Nanobody variants against a DUF2249 domain-containing protein

The target is a DUF2249 domain-containing protein from Bacillales: MTNYAATVIVTEYPPHLKHKAIFETFKKLQPSEAMLIVNDHDPIPLRYQLDSMYENKFDWEYIEQGPDVFQIKIEKI

The starting nanobody, numbered sequentially along its chain, is: QLQLVESGGGLVQPGGSLRLSCEASGFTVSEYAIYWYRQAPGKQRELVAFIFDEPLIDYADSVKGRFTISRDNAKNTVYLQMNSLRPEDTAIYYCAKLDESPDDGGSYWGKGTPVTVSS

The two are predicted to dock like this:
Amino acid sequence: MTNYAATVIVTEYPPHLKHKAIFETFKKLQPSEAMLIVNDHDPIPLRYQLDSMYENKFDWEYIEQGPDVFQIKIEKI
Amino acid sequence: QLQLVESGGGLVQPGGSLRLSCEASGFTVSEYAIYWYRQAPGKQRELVAFIFDEPLIDYADSVKGRFTISRDNAKNTVYLQMNSLRPEDTAIYYCAKLDESPDDGGSYWGKGTPVTVSS
């Protein structure tokens, strides 16, 4: 069973705080720790932001891929 | 109502420096995450740096150690100090206040300030 250091339920945040919640959580992760993102749509824009900022410093794994719930494991390398 | 205005771009030789400004109106810049993006001709827009309302700051690897983001709350302005500029830094630089939800008014982008790094 995967042990997440944090879970961010994105739908519980107001729009202007969603990116802050995700990036604050990601920055606090230690190497080899992972966070879970829970969202109501595929967060493709977030993937591109992470690729821009943290290329080769994280892994992205879909745990659940829709149609109503998307869960993504993001592991800090 | 909400407005972001970038300035400070220009033509500079490799190794030079520029300081970009992003002045906000219609909202208090310290209450939101502010992002600097850039877009080179023919390339996708990329996130370069961000600053949150407290000292949560980070940079893309391509600019880390050369660029510094900062904020002056009294002037409602975010800055990007760009040092040791390289030709690959040539792009239009945008500041942005982003919302992920389309339901709450969406994202605000400045019009951009062009930066050219060339001999």

All structures and outcomes here come from computed models of the complex, not from measurement.

Round 1 makes two replacements in the starting design, which is the first reference: Ala33Met in CDR1 and Glu100Asp in CDR3. Ala33 has no consistent contact with the target, while Glu100 rests against target His19. The pair is predicted to be very helpful and becomes the reference. Met33 reaches target Lys20 and Phe23, Asp100 only grazes target Lys18 and His41, and binder Tyr35 loses its hydrogen bond and packing with target His19. Methionine probably fills space that alanine leaves empty, though neither replacement is tested alone.

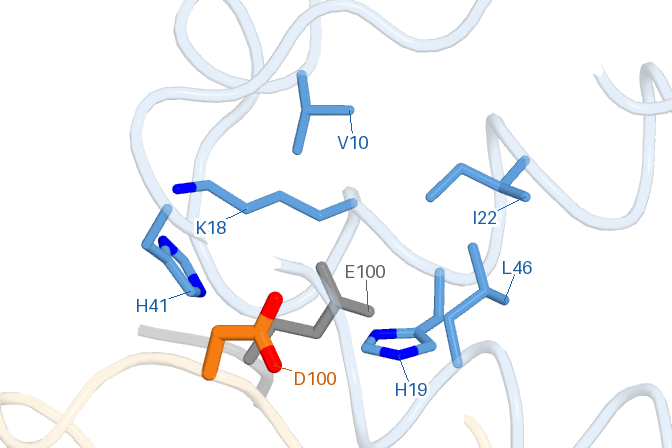
Glu100Asp, with the old side chain in gray, the new one in orange, and target residues including Lys18, His19 and His41 in blue. The close-ups each come from a single predicted structure, whose polar contacts are dashed; the description keeps to bonds found in a majority of the models.

Round 2 combines Met33Asn with Asp104His in CDR3. Met33 lies against target Lys20 and Phe23, and Asp104 brushes target Pro15 and His16. This combination is predicted to be harmful and is dropped. Asn33 hydrogen-bonds to the backbone of target His16, and His104 finds no regular partner. Binder Phe52 gains contact with target Phe23, and binder Asp53 a salt bridge with target Lys20, but these may not make up for the lost nonpolar surface of methionine.

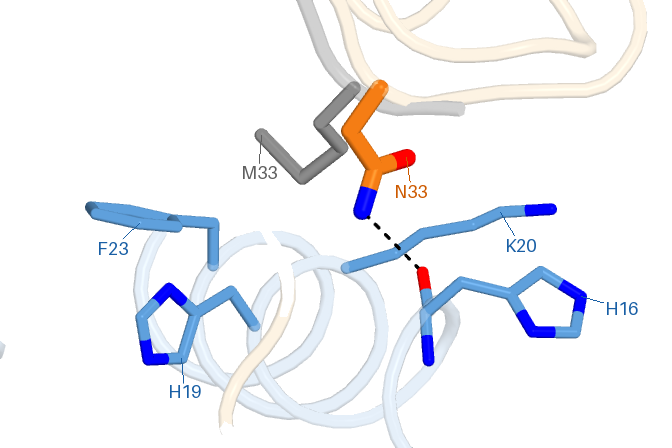
Met33Asn beside target His16, His19, Lys20 and Phe23.

Round 3 tries Asp58Lys in CDR2. Asp58 forms a salt bridge with target Lys27, sits against target Met53 and Tyr54, and hydrogen-bonds to that tyrosine. The replacement is predicted to be very harmful, so Asp58 stays. The variant cannot be placed reliably on the target. A likely cause is that the charge reversal turns attraction to Lys27 into repulsion.

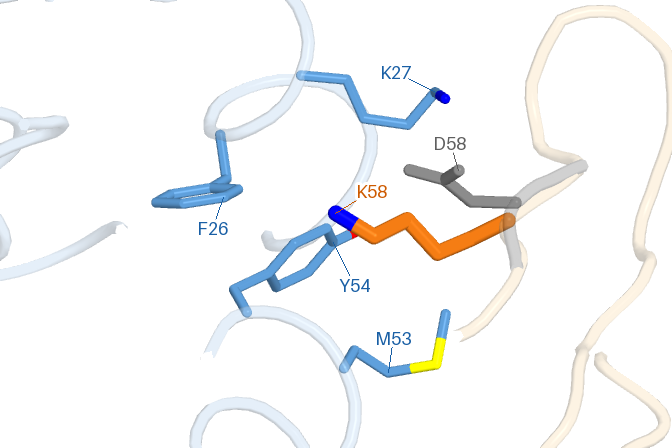
Asp58Lys laid onto the reference pose, near target Lys27, Met53 and Tyr54.

Round 4 makes Tyr59Ser in CDR2, where the tyrosine has only glancing contact with target Met53. The change is predicted to be harmless, with no real gain, and the reference stands. Ser59 is just as peripheral. Binder Asp61 and Asp100 gain backbone hydrogen bonds to target Met53 and Pro15, respectively, while binder Leu47 and Ile57 lose theirs to target Ser52 and Lys27. The aromatic ring appears dispensable.

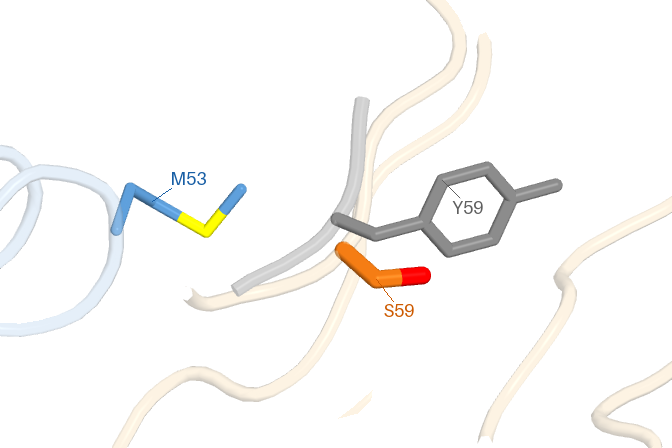
Tyr59Ser next to target Met53.

Round 5 pairs Glu31Ser in CDR1 with Asp53Trp in CDR2. The old residues lightly touch target His16 and Lys20, respectively. Together the replacements are predicted to be harmful, and neither is kept. Ser31 still skims His16, and Trp53 makes no lasting target contact. Removing acidic groups near a lysine-bearing helix may cost electrostatic attraction, with no new packing in return.

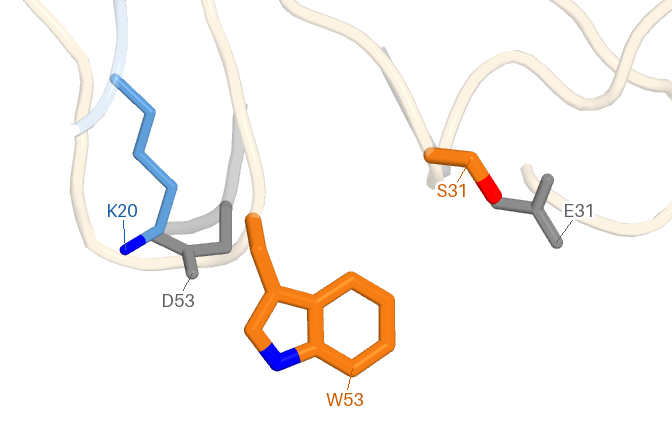
Glu31Ser and Asp53Trp, shown with target Lys20.

Round 6 tests Leu56Trp in CDR2. The leucine lies along a target helix, against Lys20, Phe23 and Glu24. Tryptophan here is predicted to be very harmful, and the reference keeps leucine. No dependable binding arrangement emerges for the variant. The indole ring is plausibly too bulky for a position so close to the helix.

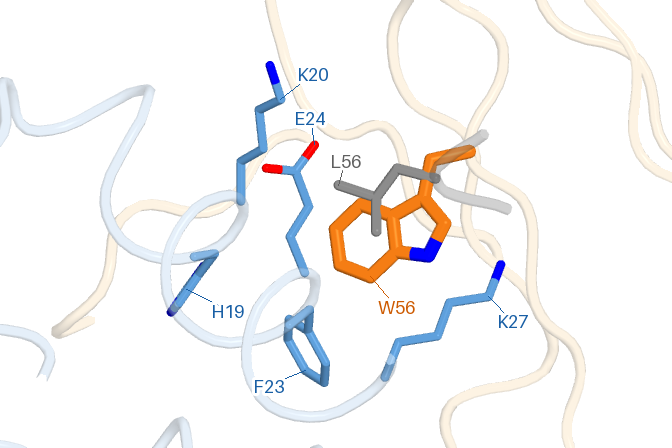
Leu56Trp with target Lys20, Phe23, Glu24 and Lys27.

Round 7 introduces Tyr59Lys, again replacing the tyrosine at the edge of target Met53. It is predicted to be very harmful and is set aside. Lys59 keeps the same faint contact, while binder Met33 loses its packing against target Phe23 and binder Tyr35 regains its hydrogen bond to target His19. Since serine is tolerated here, the added positive charge is a likelier cause than the missing ring, given that this side of the site includes target Lys27 and Lys57.

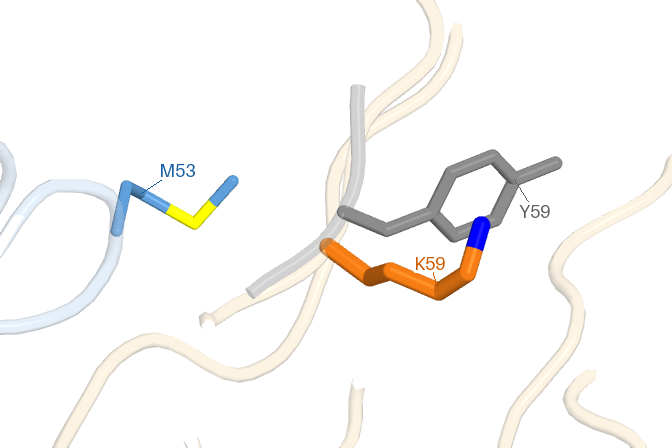
Tyr59Lys next to target Met53.

Round 8 changes adjacent CDR2 residues with Ile57Met and Asp58Ser. Ile57 has a backbone hydrogen bond to target Lys27, and Asp58 engages target Lys27, Met53 and Tyr54. The pair is predicted to be very harmful, leaving the reference unchanged. Ser58 retains only the hydrogen bond to Tyr54, Met57 hardly reaches Lys27, and binder Asp53 ends up near the similarly charged target Glu24. As in round 3, losing the salt bridge probably matters, although Met57 may contribute.

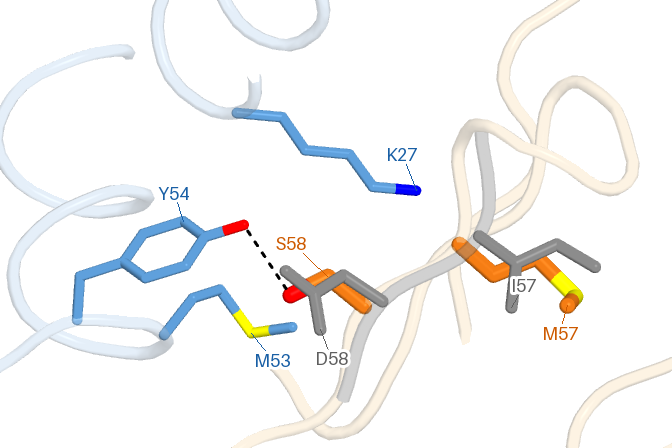
Asp58Ser and Ile57Met with target Lys27, Met53 and Tyr54.

Round 9 places Gly105Glu in CDR3, at a glycine with no regular target contact. This replacement is predicted to be helpful and joins the reference. Glu105 has no stable partner on the target either, but binder Asp100 gains a backbone-to-backbone hydrogen bond with target Pro15 and settles against target Lys18. The benefit seems indirect: replacing glycine may restrain the loop, and the negative charge may suit the target's lysines.

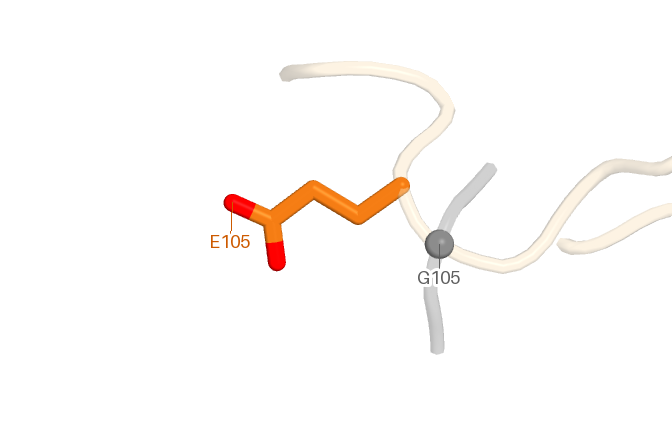
Gly105Glu, with no target residue close enough to be drawn.

Round 10 brings together Tyr35Pro in CDR1 and Ile57Val. Tyr35 grazes target His19, Phe23 and Gln49, and Ile57 bonds through its backbone to target Lys27. The variant is not kept, as the replacements are predicted to be very harmful. Val57 preserves the backbone bond, while Pro35 loses touch with the target. Binder Met33 shifts from target Lys20 to His19, and binder Asp99 and Asp100 lose contacts with target His16 and Pro15. Proline may distort the strand that supports these loops.

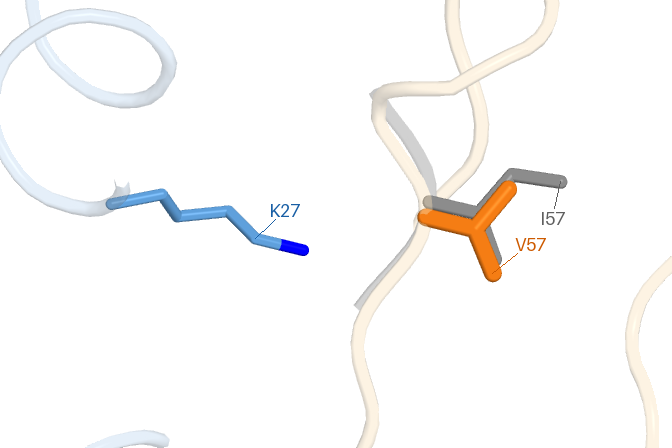
Ile57Val beside target Lys27.

Round 11 makes Tyr35His alone, at the same tyrosine bordering target His19, Phe23 and Gln49. It is predicted to be very harmful, so tyrosine remains. His35 stays marginally in touch with His19 and Gln49 but no longer reaches Phe23, and binder Met33, Asp99 and Asp100 change as in round 10. This suggests that the larger tyrosine ring holds its neighbours in place, despite its light direct contacts.

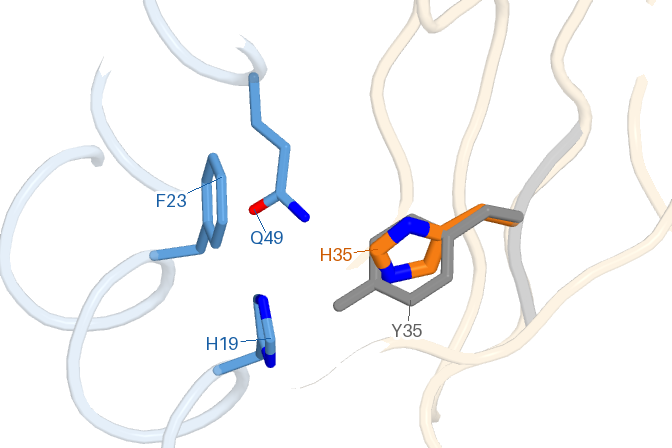
Tyr35His with target His19, Phe23 and Gln49.

Round 12 couples Tyr35Gln with Asp100Gln. Tyr35 has the light contacts just described. Asp100 rests against target Lys18 and His19 and hydrogen-bonds to target His41 and the Pro15 backbone. These replacements are predicted to be very harmful and are discarded. Both glutamines meet the target only faintly, and binder Met33 again trades target Lys20 for His19. Losing Tyr35 could be enough to explain the result, so the cost of Gln100 is unclear.

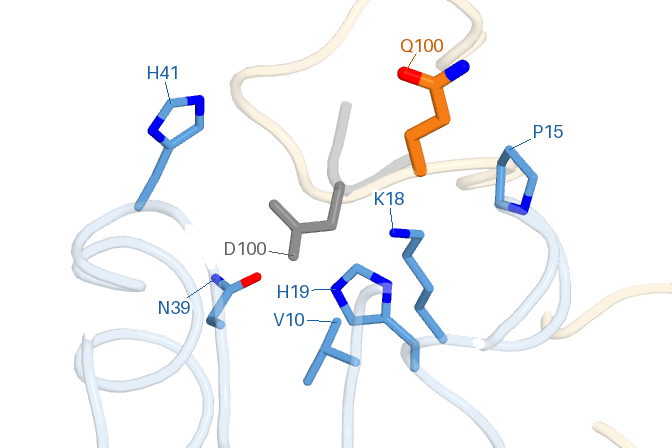
Asp100Gln among target Pro15, Lys18, His19 and His41.

Round 13 combines Leu56Arg with Asp100Gln. In the current reference, Leu56 spans target Lys20, Phe23, Glu24 and Lys27, while Asp100 meets target Pro15, Lys18, His19 and His41. The combination is predicted to be very harmful, and the reference holds. The modelled complex is too uncertain for contacts to be read. A long, positive arginine between two target lysines is a plausible problem, but its effect cannot be separated from that of Gln100.

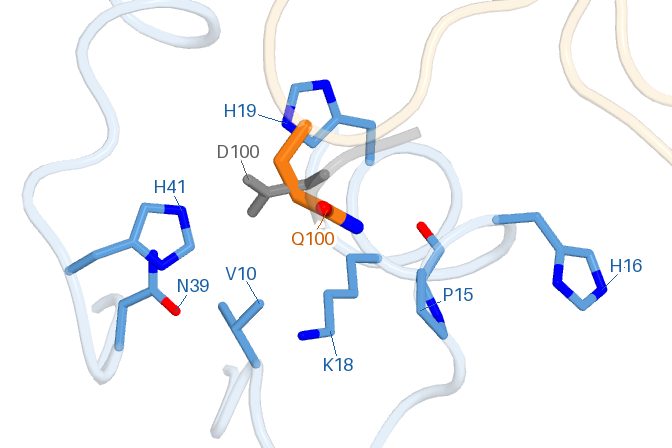
Asp100Gln laid onto the reference pose, near target Pro15, Lys18, His19 and His41.

Round 14 makes Phe52Trp and Leu56Ser in CDR2. Phe52 sits against target Leu17 and Lys20, and Leu56 covers the target helix from Lys20 to Lys27. The pair is predicted to be harmful and is not adopted. Trp52 keeps the same partners, and Ser56 hydrogen-bonds to target Glu24. Among other losses, binder Asp58 gives up its salt bridge to target Lys27, and binder Met33 its contact with target Phe23. A small polar group probably substitutes poorly for leucine's broad packing.

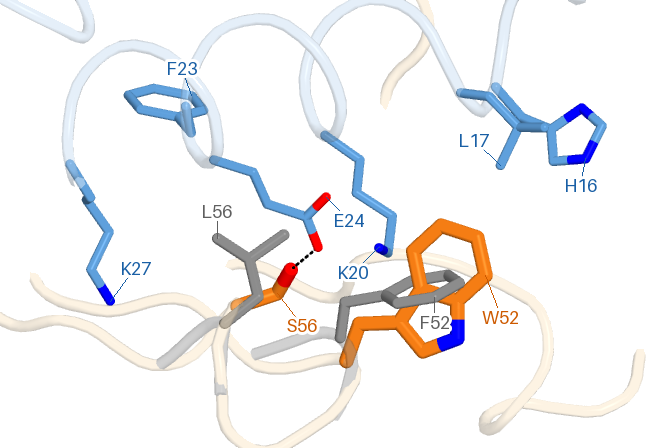
Leu56Ser and Phe52Trp with target Leu17, Lys20, Phe23, Glu24 and Lys27.

Round 15 tries Pro55Asn and Tyr59Ile in CDR2, where the old residues just reach target Lys27 and Met53, respectively. Together they are predicted to be helpful, and both enter the reference. Asn55 makes no persistent target contact, and Ile59 only brushes Met53. Binder Asp61 gains a backbone hydrogen bond with target Met53 and packing against target Lys57. The same gains accompany Tyr59Ser without benefit, so the contacts do not fully explain this result.

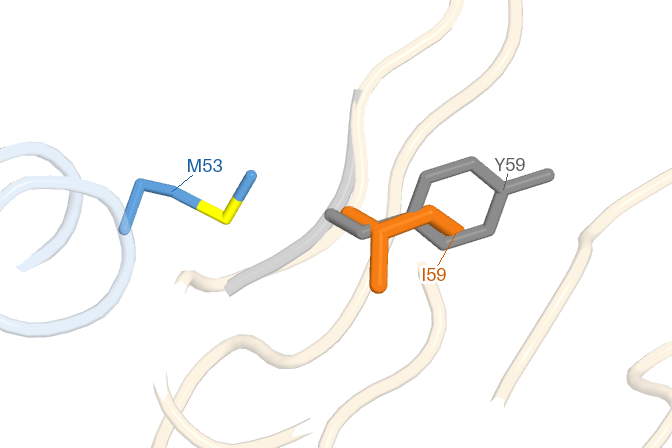
Tyr59Ile next to target Met53.

Round 16 alters CDR3 with Leu98Glu and Asp99Met. Leu98 skims target Gln49, and Asp99 lies against target Pro15 and His16. The changes are predicted to be harmless but offer no advantage, so they are not carried forward. Glu98 now leans on target His16 and His19, and Met99 forms a backbone hydrogen bond with His16. Binder Asp100 loses its hydrogen bonds to target Pro15 and His41, and the gains and losses seem to cancel.

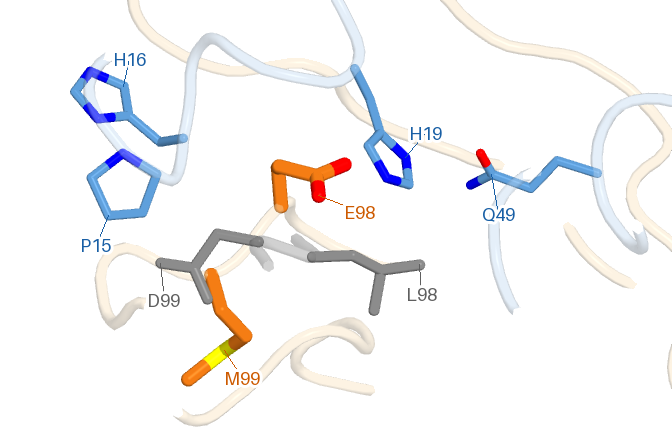
Asp99Met and Leu98Glu with target Pro15, His16, His19 and Gln49.

Round 17 tests Leu56Ile, at the leucine contacting target Lys20, Phe23, Glu24 and Lys27. Isoleucine is predicted to be harmless, roughly matching the reference, which stays in place. Ile56 keeps the packing against Lys20 and Glu24 only. An aliphatic side chain of similar size appears sufficient, even without all of leucine's contacts.

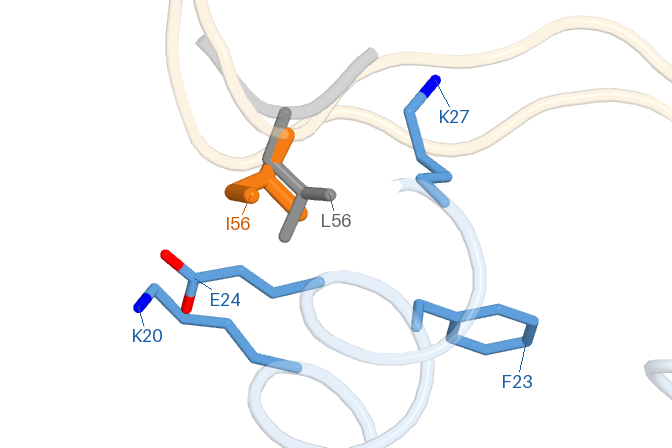
Leu56Ile with target Lys20, Phe23, Glu24 and Lys27.

Round 18 replaces two aromatic residues through Tyr32Asn in CDR1 and Phe52Leu in CDR2. Tyr32 rests on target His16, and Phe52 on target Lys20. The pair is predicted to be very harmful and is dropped. Leu52 still meets Lys20, but Asn32 scarcely reaches His16. Binder Met33 moves from target Phe23 to His19, and CDR3 loses contacts with target Pro15 and His16. The rings may help seat the loops, though their separate roles are unresolved.

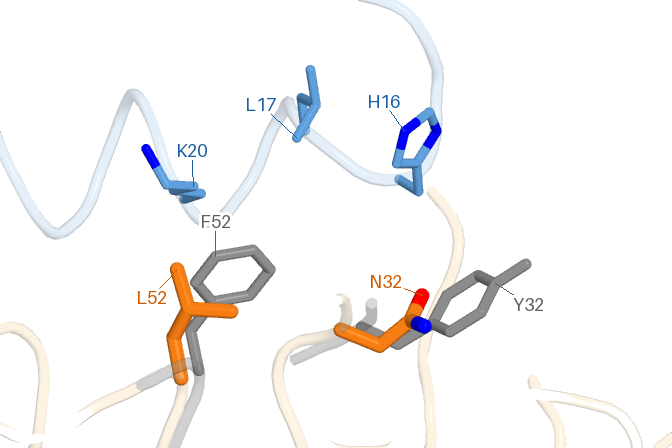
Phe52Leu and Tyr32Asn with target His16, Leu17 and Lys20.

The best design overall is the reference from round 15, which carries Ala33Met, Pro55Asn, Tyr59Ile, Glu100Asp and Gly105Glu. Relative to the start, this set is predicted to be very helpful, and the interface is modelled with confidence.

Its sequence is: QLQLVESGGGLVQPGGSLRLSCEASGFTVSEYMIYWYRQAPGKQRELVAFIFDENLIDIADSVKGRFTISRDNAKNTVYLQMNSLRPEDTAIYYCAKLDDSPDDEGSYWGKGTPVTVSS

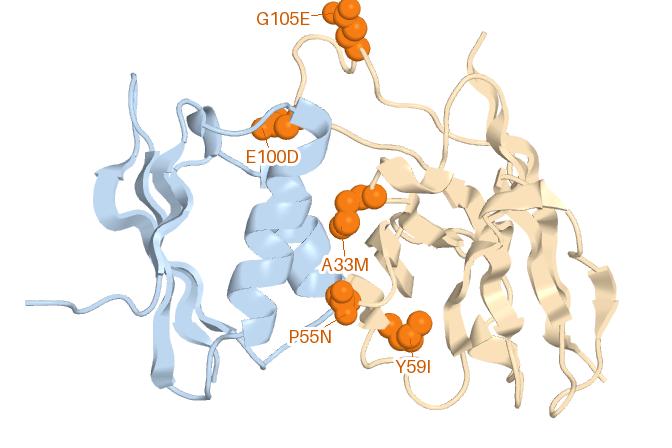
The whole final complex, with the target in pale blue, the binder in pale orange, and side chains that differ from the start as orange spheres.

Against this target, the predictions favor nonpolar cover over target Lys20, Phe23 and Met53, supplied by binder Met33, Leu47, Phe50, Phe52, Leu56 and Ala60. Binder position 56 suits a medium aliphatic residue, either leucine or isoleucine, and the best variants have methionine at 33. They also keep binder Tyr32 against target His16, and binder Tyr35 as an apparent support for the loops. The framework takes part too, with binder Tyr37 hydrogen-bonding to target Gln49.

Around that core, the predictions favor acidic binder residues: Asp58 facing target Lys27 and Tyr54, Asp61 facing target Lys57, and an acidic CDR3 with Asp100 near target Lys18 and His41 and Glu105 outside the direct contacts. Binder position 59 accepts serine or isoleucine, and positions 98 and 99 tolerate a joint change that preserves their net charge. The models argue against lysine at 58 or 59, tryptophan at 56 and replacing Tyr35. On the weaker evidence of paired replacements, they also disfavor arginine or serine at 56, asparagine at 33, and removing the rings at 32 and 52 together.